Q: Which surface of the target does this antibody Fv cover? The target is a DUF1871 domain-containing protein from Listeria, or possibly one domain of it.

Target sequence: MRNKVKDVIDEWDPIEVLPFAPSDEYDSEINQIVYFLNRREITDFELADKIEKVFIDAFDDSIIQFTKKEYLAISRKILSENTE

Starting design: VH: QVQLVQSGAEVKKPGSSVKVSCKASGGFNRNQVDSWVRQAPGQGLEYLGWIYPYNGNSKYNEKFKGRVTITADKSTSTAYMELSSLRSEDTAVYYCARAILGQGGGGGLDYWGQGTMVTVSS VL: DVVMTQSPLSLPVTLGQPASISCRSSQSLLNSDGYTELYWFQQRPGQSPRRLIYKVSNRASGVPDRFSGSGSGTDFTLKISRVEAEDVGVYYCMQNIQLLLTFGQGTKLEIK

This is the structural model for those sequences.
């Protein structure tokens, strides 16, 4: 689960920082999302809201300006089965 | 709303070093990259390199091959550019500039310092 | 390195008339995220550069709507619909497709 969350979040790179930063730059946000996922069964909408809150808290809503649809797409990637 | 305030003008002899400071009014955040750009009198803009001040990671234009060092001090919200083994060709105005990363920042060099004139003469 | 080539390098213009500046890159500036990483800067006499246009066509905050940018791939244009006295200065294009940025040579806009 953590590896899946990390892969999705790092590929998304919502502030476009990873070319400049070490590979663990989003690990604080990833850990918060994983902790949330481990606590109970959640819907894709609930996960999308959590991802939004985690990233707005970290970076401010003046910088993070994604739509609900975009957060929902990220949540569905995290909750989807892996492709081989 | 970011202000970048640079240190004052410097006159240097060939072979010496110069260190220019750039203090940011808003501090250093995870969505900011600082760049250094110079402009020789009557010439265009030349890129020196960047620093990600949050963790200190940096990269330099190979033209300067180990003569340029870019650092940051989070406790003072100040970035530094040091150029060693100075030559007369290094006479220029040196600018710091800040990029705001992410969708809301627009990208590129969003904010510029006032510039620091460095004169290299014997 | 991505080479940025501007033309003309000198642009005398009559007040109130349009002006157009071309910028060409040695490789495509289209990023994998779908954005094209081309930027325009203005440097008035004695001042620091300021950003005019980001990602081809977006005006930076406080930039008058007489400035517009266009283009794609490797060919880009900055236009000023009606030149004013305050527009005197040097204009630079810049690529941000690679982490080490490069600028065009600059276009000096003058009132004739």
């Amino acid at each position: 689960m953590r590896n899946k969350v990390k892969d999705v979040i790092d590929e998304w790179d919502p502030i476009e920082v990873l070319p400049f930063a070490p590979s663990d730059e989003y690990d604080s946000e990833i850990n918060q999302i994983v902790y949330f996922l481990n606590r109970r069964e959640i819907t894709d909408f609930e996960l999308a809201d959590k991802i939004e809150k985690v990233f707005i808290d970290a970076f401010d809503d003046s910088i993070i300006q994604f739509t609900k649809k975009e957060y929902l797409a990220i949540s569905r990637k995290i909750l989807s089965e892996n492709t081989e | 709303q970011v202000q970048l305030v640079q240190s004052g003008a410097e006159v240097k002899k060939p072979g010496s070093s110069v260190k220019v400071s750039c203090k940011a009014s808003g501090g250093f955040n995870r969505n900011q990259v600082d760049s250094w750009v110079r402009q020789a009198p009557g010439q265009g803009l030349e890129y020196l390199g960047w620093i990600y001040p949050y963790n200190g990671n940096s990269k330099y234009n190979e033209k300067f091959k180990g003569r340029v060092t870019i650092t940051a001090d989070k406790s003072t919200s100040t970035a530094y550019m040091e150029l060693s083994s100075l030559r007369s060709e290094d006479t220029a105005v040196y600018y710091c500039a800040r990029a705001i990363l992410g969708q809301g920042g627009g990208g590129g060099l969003d904010y510029w310092g006032q510039g620091t004139m460095v004169t290299v003469s014997s | 390195d991505v080479v940025m080539t501007q033309s003309p390098l000198s642009l005398p213009v009559t007040l109130g008339q349009p002006a157009s500046i071309s910028c060409r890159s040695s490789q495509s500036l289209l990023n994998s995220d779908g954005y094209t990483e081309l930027y325009w800067f203005q440097q008035r006499p004695g001042q620091s550069p300021r950003r005019l246009i980001y990602k081809v066509s977006n005006r930076a905050s406080g930039v008058p709507d007489r400035f517009s940018g266009s283009g794609s791939g490797t060919d880009f244009t900055l236009k000023i619909s009606r030149v004013e006295a305050e527009d005197v200065g040097v204009y630079y294009c810049m690529q941000n497709i690679q982490l080490l940025l490069t600028f065009g040579q600059g276009t000096k806009l003058e009132i004739k």

A: It covers two loops and parts of the neighbouring helices. One target loop carries E16, V17, P19, F20 and P22, the other includes I63 to F66, and the helices contribute E25, E29 and F59. Numbering runs sequentially along each chain, without an antibody scheme. All structures and binding outcomes here are computed, not measured.

Q: For the first step, how would you describe the impact of VL D33K on binding?

A: Positive, the model predicts. In CDR-L1, the aspartate sits near target E16, putting two negative charges together. Lysine removes that pairing and hydrogen bonds to the backbone of target W12 and D13. Either effect may help, even though VL E37 now lies near E16. The lysine enters the working design.

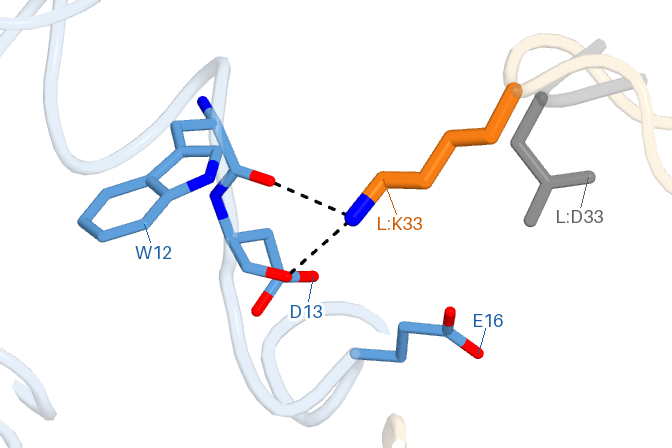
VL D33K beside target W12, D13 and E16, with the old side chain gray, the new one orange and target residues blue. In every panel, a dashed line is a polar contact in that particular model; the text counts only contacts that most of the models share.

Q: True or false: VH Y54R together with VH L101D weakens binding.

A: True, predicted binding becomes far weaker. VH Y54 in CDR-H2 only grazes target E25, while VH L101 in CDR-H3 rests against target V17 and F20. The variant cannot be placed reliably, so its contacts are unknown. Putting a charge against hydrophobic side chains is a plausible cost, but this step cannot separate the two substitutions. Neither is kept.

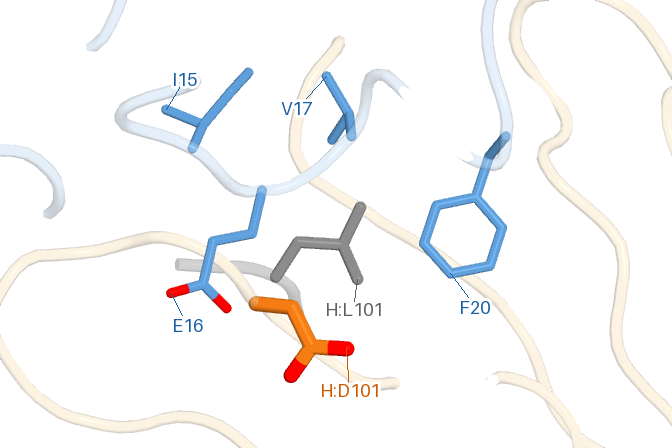
VH L101D with target I15, E16, V17 and F20.

Q: Suppose someone swaps in VH N55T and VL L99Y. Would that be an upgrade?

A: Yes, a predicted upgrade. The CDR-H2 threonine touches target P22, as the asparagine does, and the CDR-L3 tyrosine keeps the leucine's partners, target P19 and F20. VH N57 also gains contact with P22. An aromatic ring may fit well against proline and phenylalanine, but the credit belongs to the pair. Both join the working design.

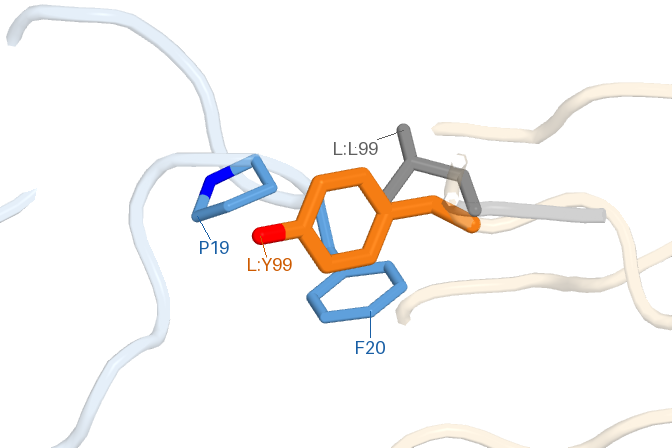
VL L99Y with target P19 and F20.

Q: What impact does VL N31D have on binding?

A: A negligible one, by the prediction. This CDR-L1 position makes no lasting contact with the target as either asparagine or aspartate, which probably explains why the added charge matters little. The asparagine stays.

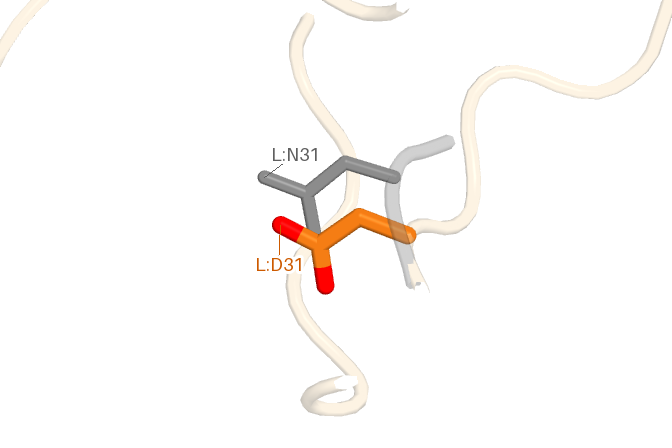
VL N31D, with no target residue near enough to draw.

Q: True or false: VH V33I makes this a weaker binder.

A: False; its modelled binding barely shifts. Both valine and isoleucine at this CDR-H1 position lie against target F20. They are similar branched hydrophobic residues, and the extra carbon finds no new partner. The working design keeps valine.

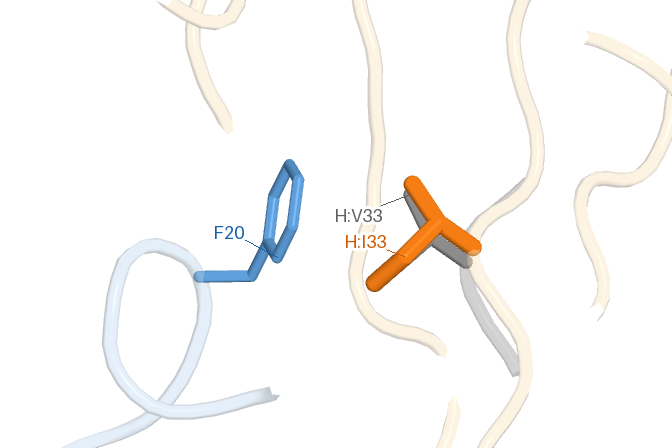
VH V33I with target F20.

Q: Would swapping in VH R30L be an upgrade?

A: No, a large predicted downgrade. This CDR-H1 arginine forms salt bridges with target E25 and E29, hydrogen bonds to the E25 backbone and leans on target F59. Leucine retains only the F59 contact. VH Y52 also loses its hold on E25, and VH N57 its contact with target P22. The arginine appears to anchor the binder on the acidic helix in a way a hydrocarbon cannot, and it stays.

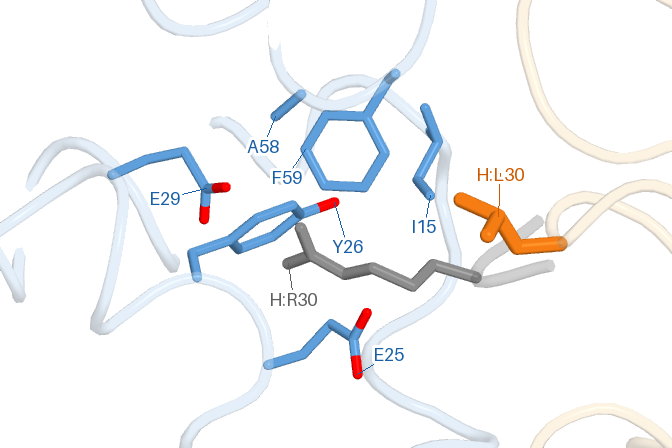
VH R30L with target residues including E25, E29 and F59.

Q: How would you describe the impact of VH W50I plus VH Y52R?

A: Strongly negative, in the model. Both sit in CDR-H2. Isoleucine still touches target F20, as tryptophan does. The tyrosine spans target V17, F20, A21, P22 and E25 and hydrogen bonds to E25; arginine forms a salt bridge with E25 but packs against only V17 and F20. VH T55 loses P22, VH L101 loses F20, and VH N57 loses its hydrogen bond to the F20 backbone. The fit around the loop seems to loosen, and neither substitution is kept.

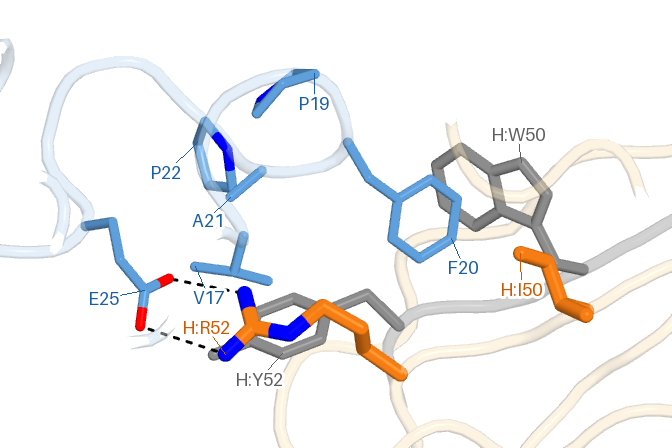
VH W50I and Y52R with target V17, P19, F20, A21, P22 and E25.

Q: True or false: combining VH N57L and VH Q103H weakens binding.

A: True, it is predicted to weaken. In CDR-H2, leucine touches target A21 and P22, but its side chain cannot make the asparagine's hydrogen bond to the target F20 backbone. In CDR-H3, histidine stays against target Q65 but lacks the glutamine's bond to that residue's backbone and its contact with target F66. Either substitution could be responsible, and both are dropped.

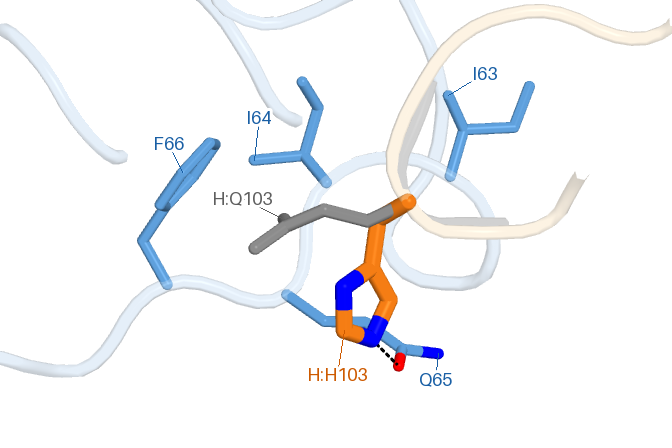
VH Q103H with target I63, I64, Q65 and F66.

Q: Suppose VH Y54F goes in. Is that an upgrade?

A: No, the prediction is more of a wash. Either ring only brushes target E25, so the hydroxyl that phenylalanine lacks seems to contribute little. The tyrosine remains.

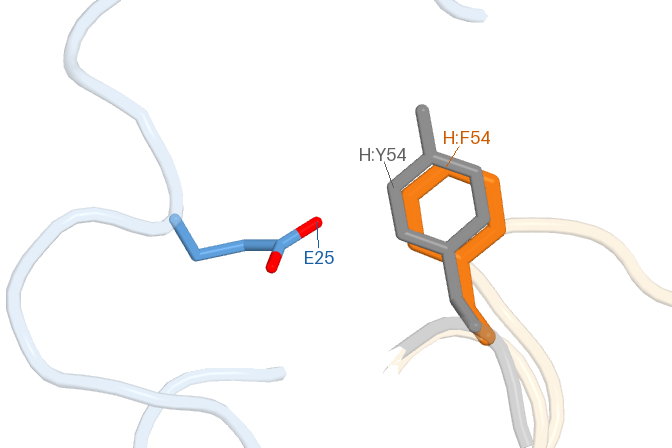
VH Y54F with target E25.

Q: How does VH L101V affect binding?

A: Negatively, according to the model. Leucine sits against target V17 and F20, whereas the shorter valine only skims them, along with target I15 and E16. VH N31 gains a contact with target I63, but that apparently does not make up for the lost reach. The working design keeps leucine.

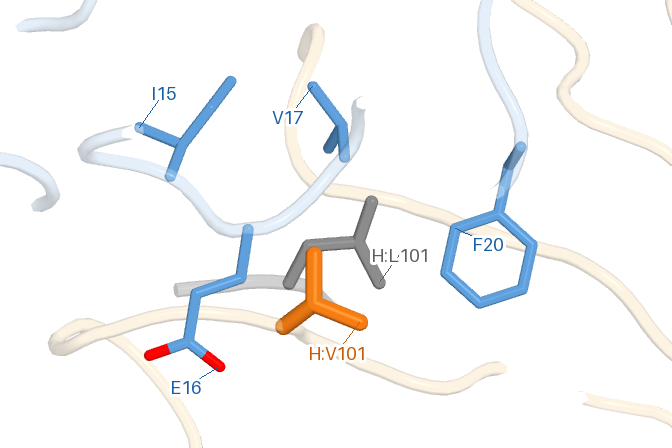
VH L101V with target I15, E16, V17 and F20.

Q: True or false: VH Y52R on its own makes a weaker binder.

A: True, far weaker in the prediction. Arginine again forms a salt bridge with target E25 and gives up the tyrosine's contacts with target A21 and P22. VH T55 loses P22, VH N57 loses its hydrogen bond to target F20, and VL Y99 comes away from F20, although VH N31 gains target I63. A salt bridge seems a poor exchange for the ring's broad fit, and the tyrosine stays. This substitution could explain the earlier paired step, leaving the effect of VH W50I unknown.

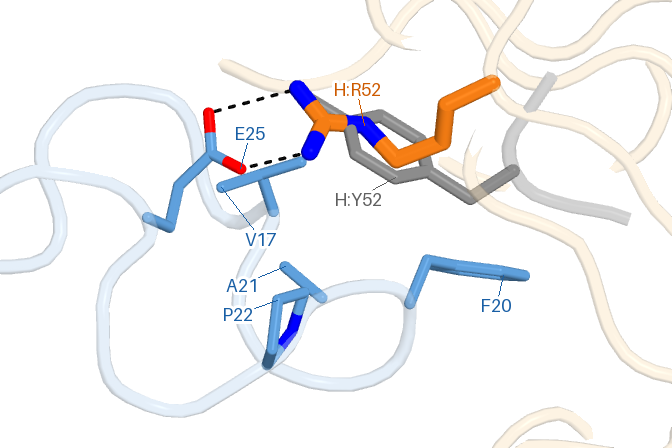
VH Y52R with target V17, F20, A21, P22 and E25.

Q: If someone swaps in VH T55E, is that an upgrade?

A: No, computed binding is about the same. Glutamate keeps the contact with target P22 and brings a negative charge near target E25. Like charges repel, and the contacts do not explain why no clear penalty appears. Threonine remains in the working design.

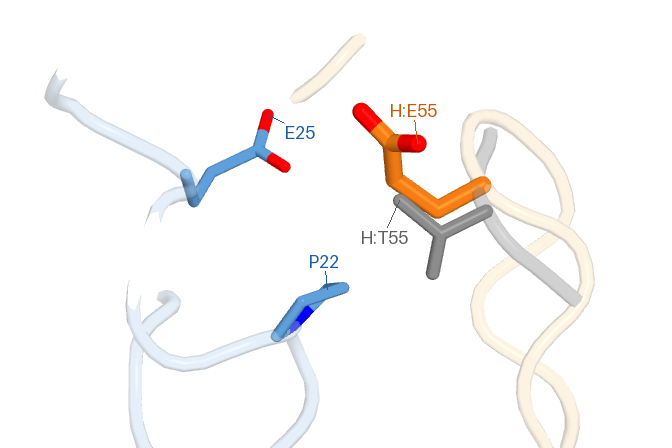
VH T55E with target P22 and E25.

Q: How would you describe the impact of VH G104R?

A: Negligible, as modelled. This CDR-H3 glycine makes a backbone-to-backbone hydrogen bond with target I63. Arginine instead lies against target Q65 and hydrogen bonds to it, perhaps an even trade. The substitution is not carried forward.

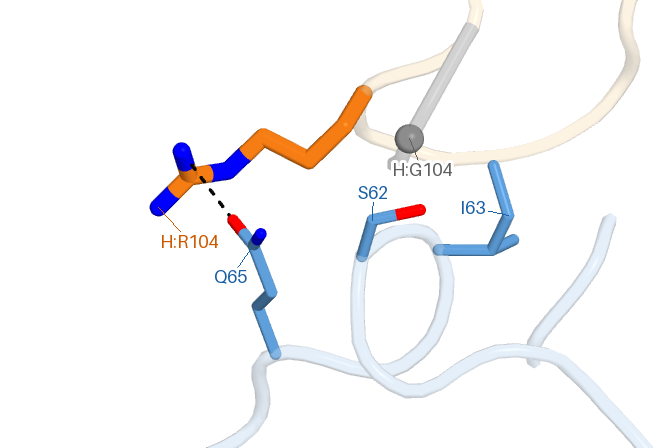
VH G104R with target S62, I63 and Q65.

Q: True or false: VH Q103I with VL Y99T weakens binding.

A: False; predicted binding hardly moves. Isoleucine gives up the glutamine's contacts with target Q65 and F66 and only just reaches target I63. Threonine, like tyrosine, touches target P19 and F20. The lost contacts carry no evident cost, so both positions may be tolerant, or the two effects may cancel. That also cautions against crediting the VL Y99 ring for the earlier gain. Neither substitution is kept.

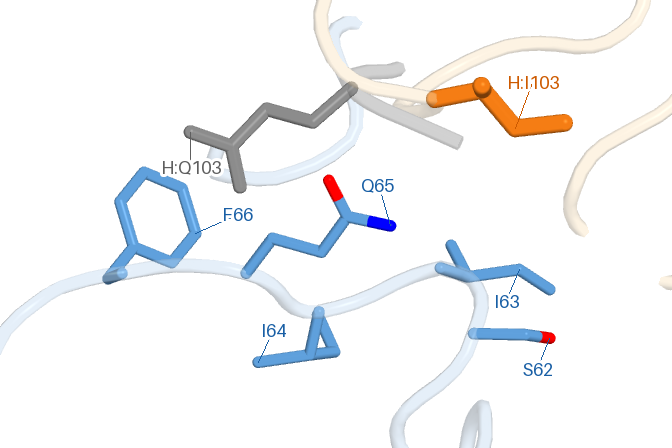
VH Q103I with target S62, I63, I64, Q65 and F66.

Q: Suppose someone swaps in VH T55R. Would that be an upgrade?

A: Yes, the model predicts an upgrade. Arginine preserves the contact with target P22 and adds salt bridges to target D24 and E25. Since glutamate here is roughly neutral, the gain probably comes from these specific pairings rather than from charge alone. The arginine joins the working design.

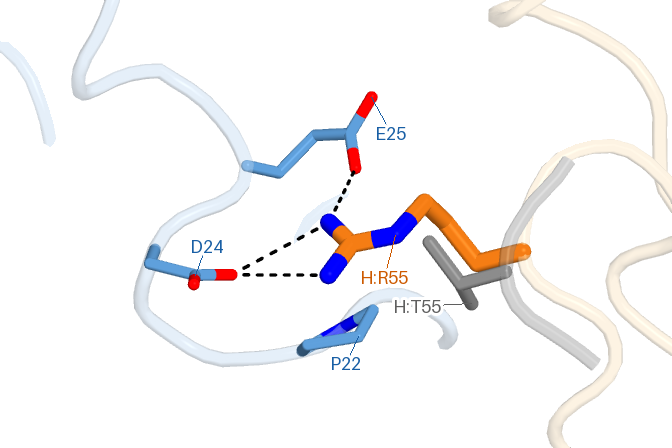
VH T55R with target P22, D24 and E25.

Q: Which design ranks highest overall?

A: The one that differs from the start by VH N55R, VL D33K and VL L99Y. Its predicted binding is far better than the starting design's, with moderate confidence in the modelled interface. That interface also includes a salt bridge from the unchanged VL K55 to target E16.

Its sequence is: VH: QVQLVQSGAEVKKPGSSVKVSCKASGGFNRNQVDSWVRQAPGQGLEYLGWIYPYRGNSKYNEKFKGRVTITADKSTSTAYMELSSLRSEDTAVYYCARAILGQGGGGGLDYWGQGTMVTVSS VL: DVVMTQSPLSLPVTLGQPASISCRSSQSLLNSKGYTELYWFQQRPGQSPRRLIYKVSNRASGVPDRFSGSGSGTDFTLKISRVEAEDVGVYYCMQNIQYLLTFGQGTKLEIK

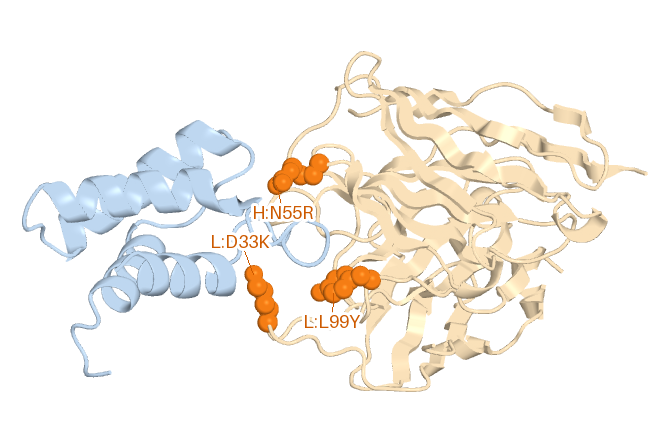
The whole final complex, with the target pale blue, the binder pale orange and side chains that differ from the start as orange spheres.

Q: So what does this target want from a binder?

A: The predictions favor hydrophobic packing on the loop around target F20, with positive charges at the acidic surfaces beside it. For the packing, they favor tyrosine at VH 52 and a hydrophobic side chain with leucine's reach at VH 101, while VH V33, VH W50 and VL Y99 also gather around F20. For the charges, they favor arginine at VH 30 facing target E25 and E29, arginine at VH 55 facing target D24 and E25, and lysine over aspartate at VL 33. The hydrogen bond from VH N57 may be worth preserving, though no step isolates it.

They argue against trading VH R30 for a purely hydrophobic residue, shortening VH L101, or replacing the VH Y52 ring with arginine, even for a salt bridge. A negative charge at VH 101 is also suspect. There appears to be more freedom at VL 31 and VH 104, and for conservative substitutions at VH 33 and VH 54.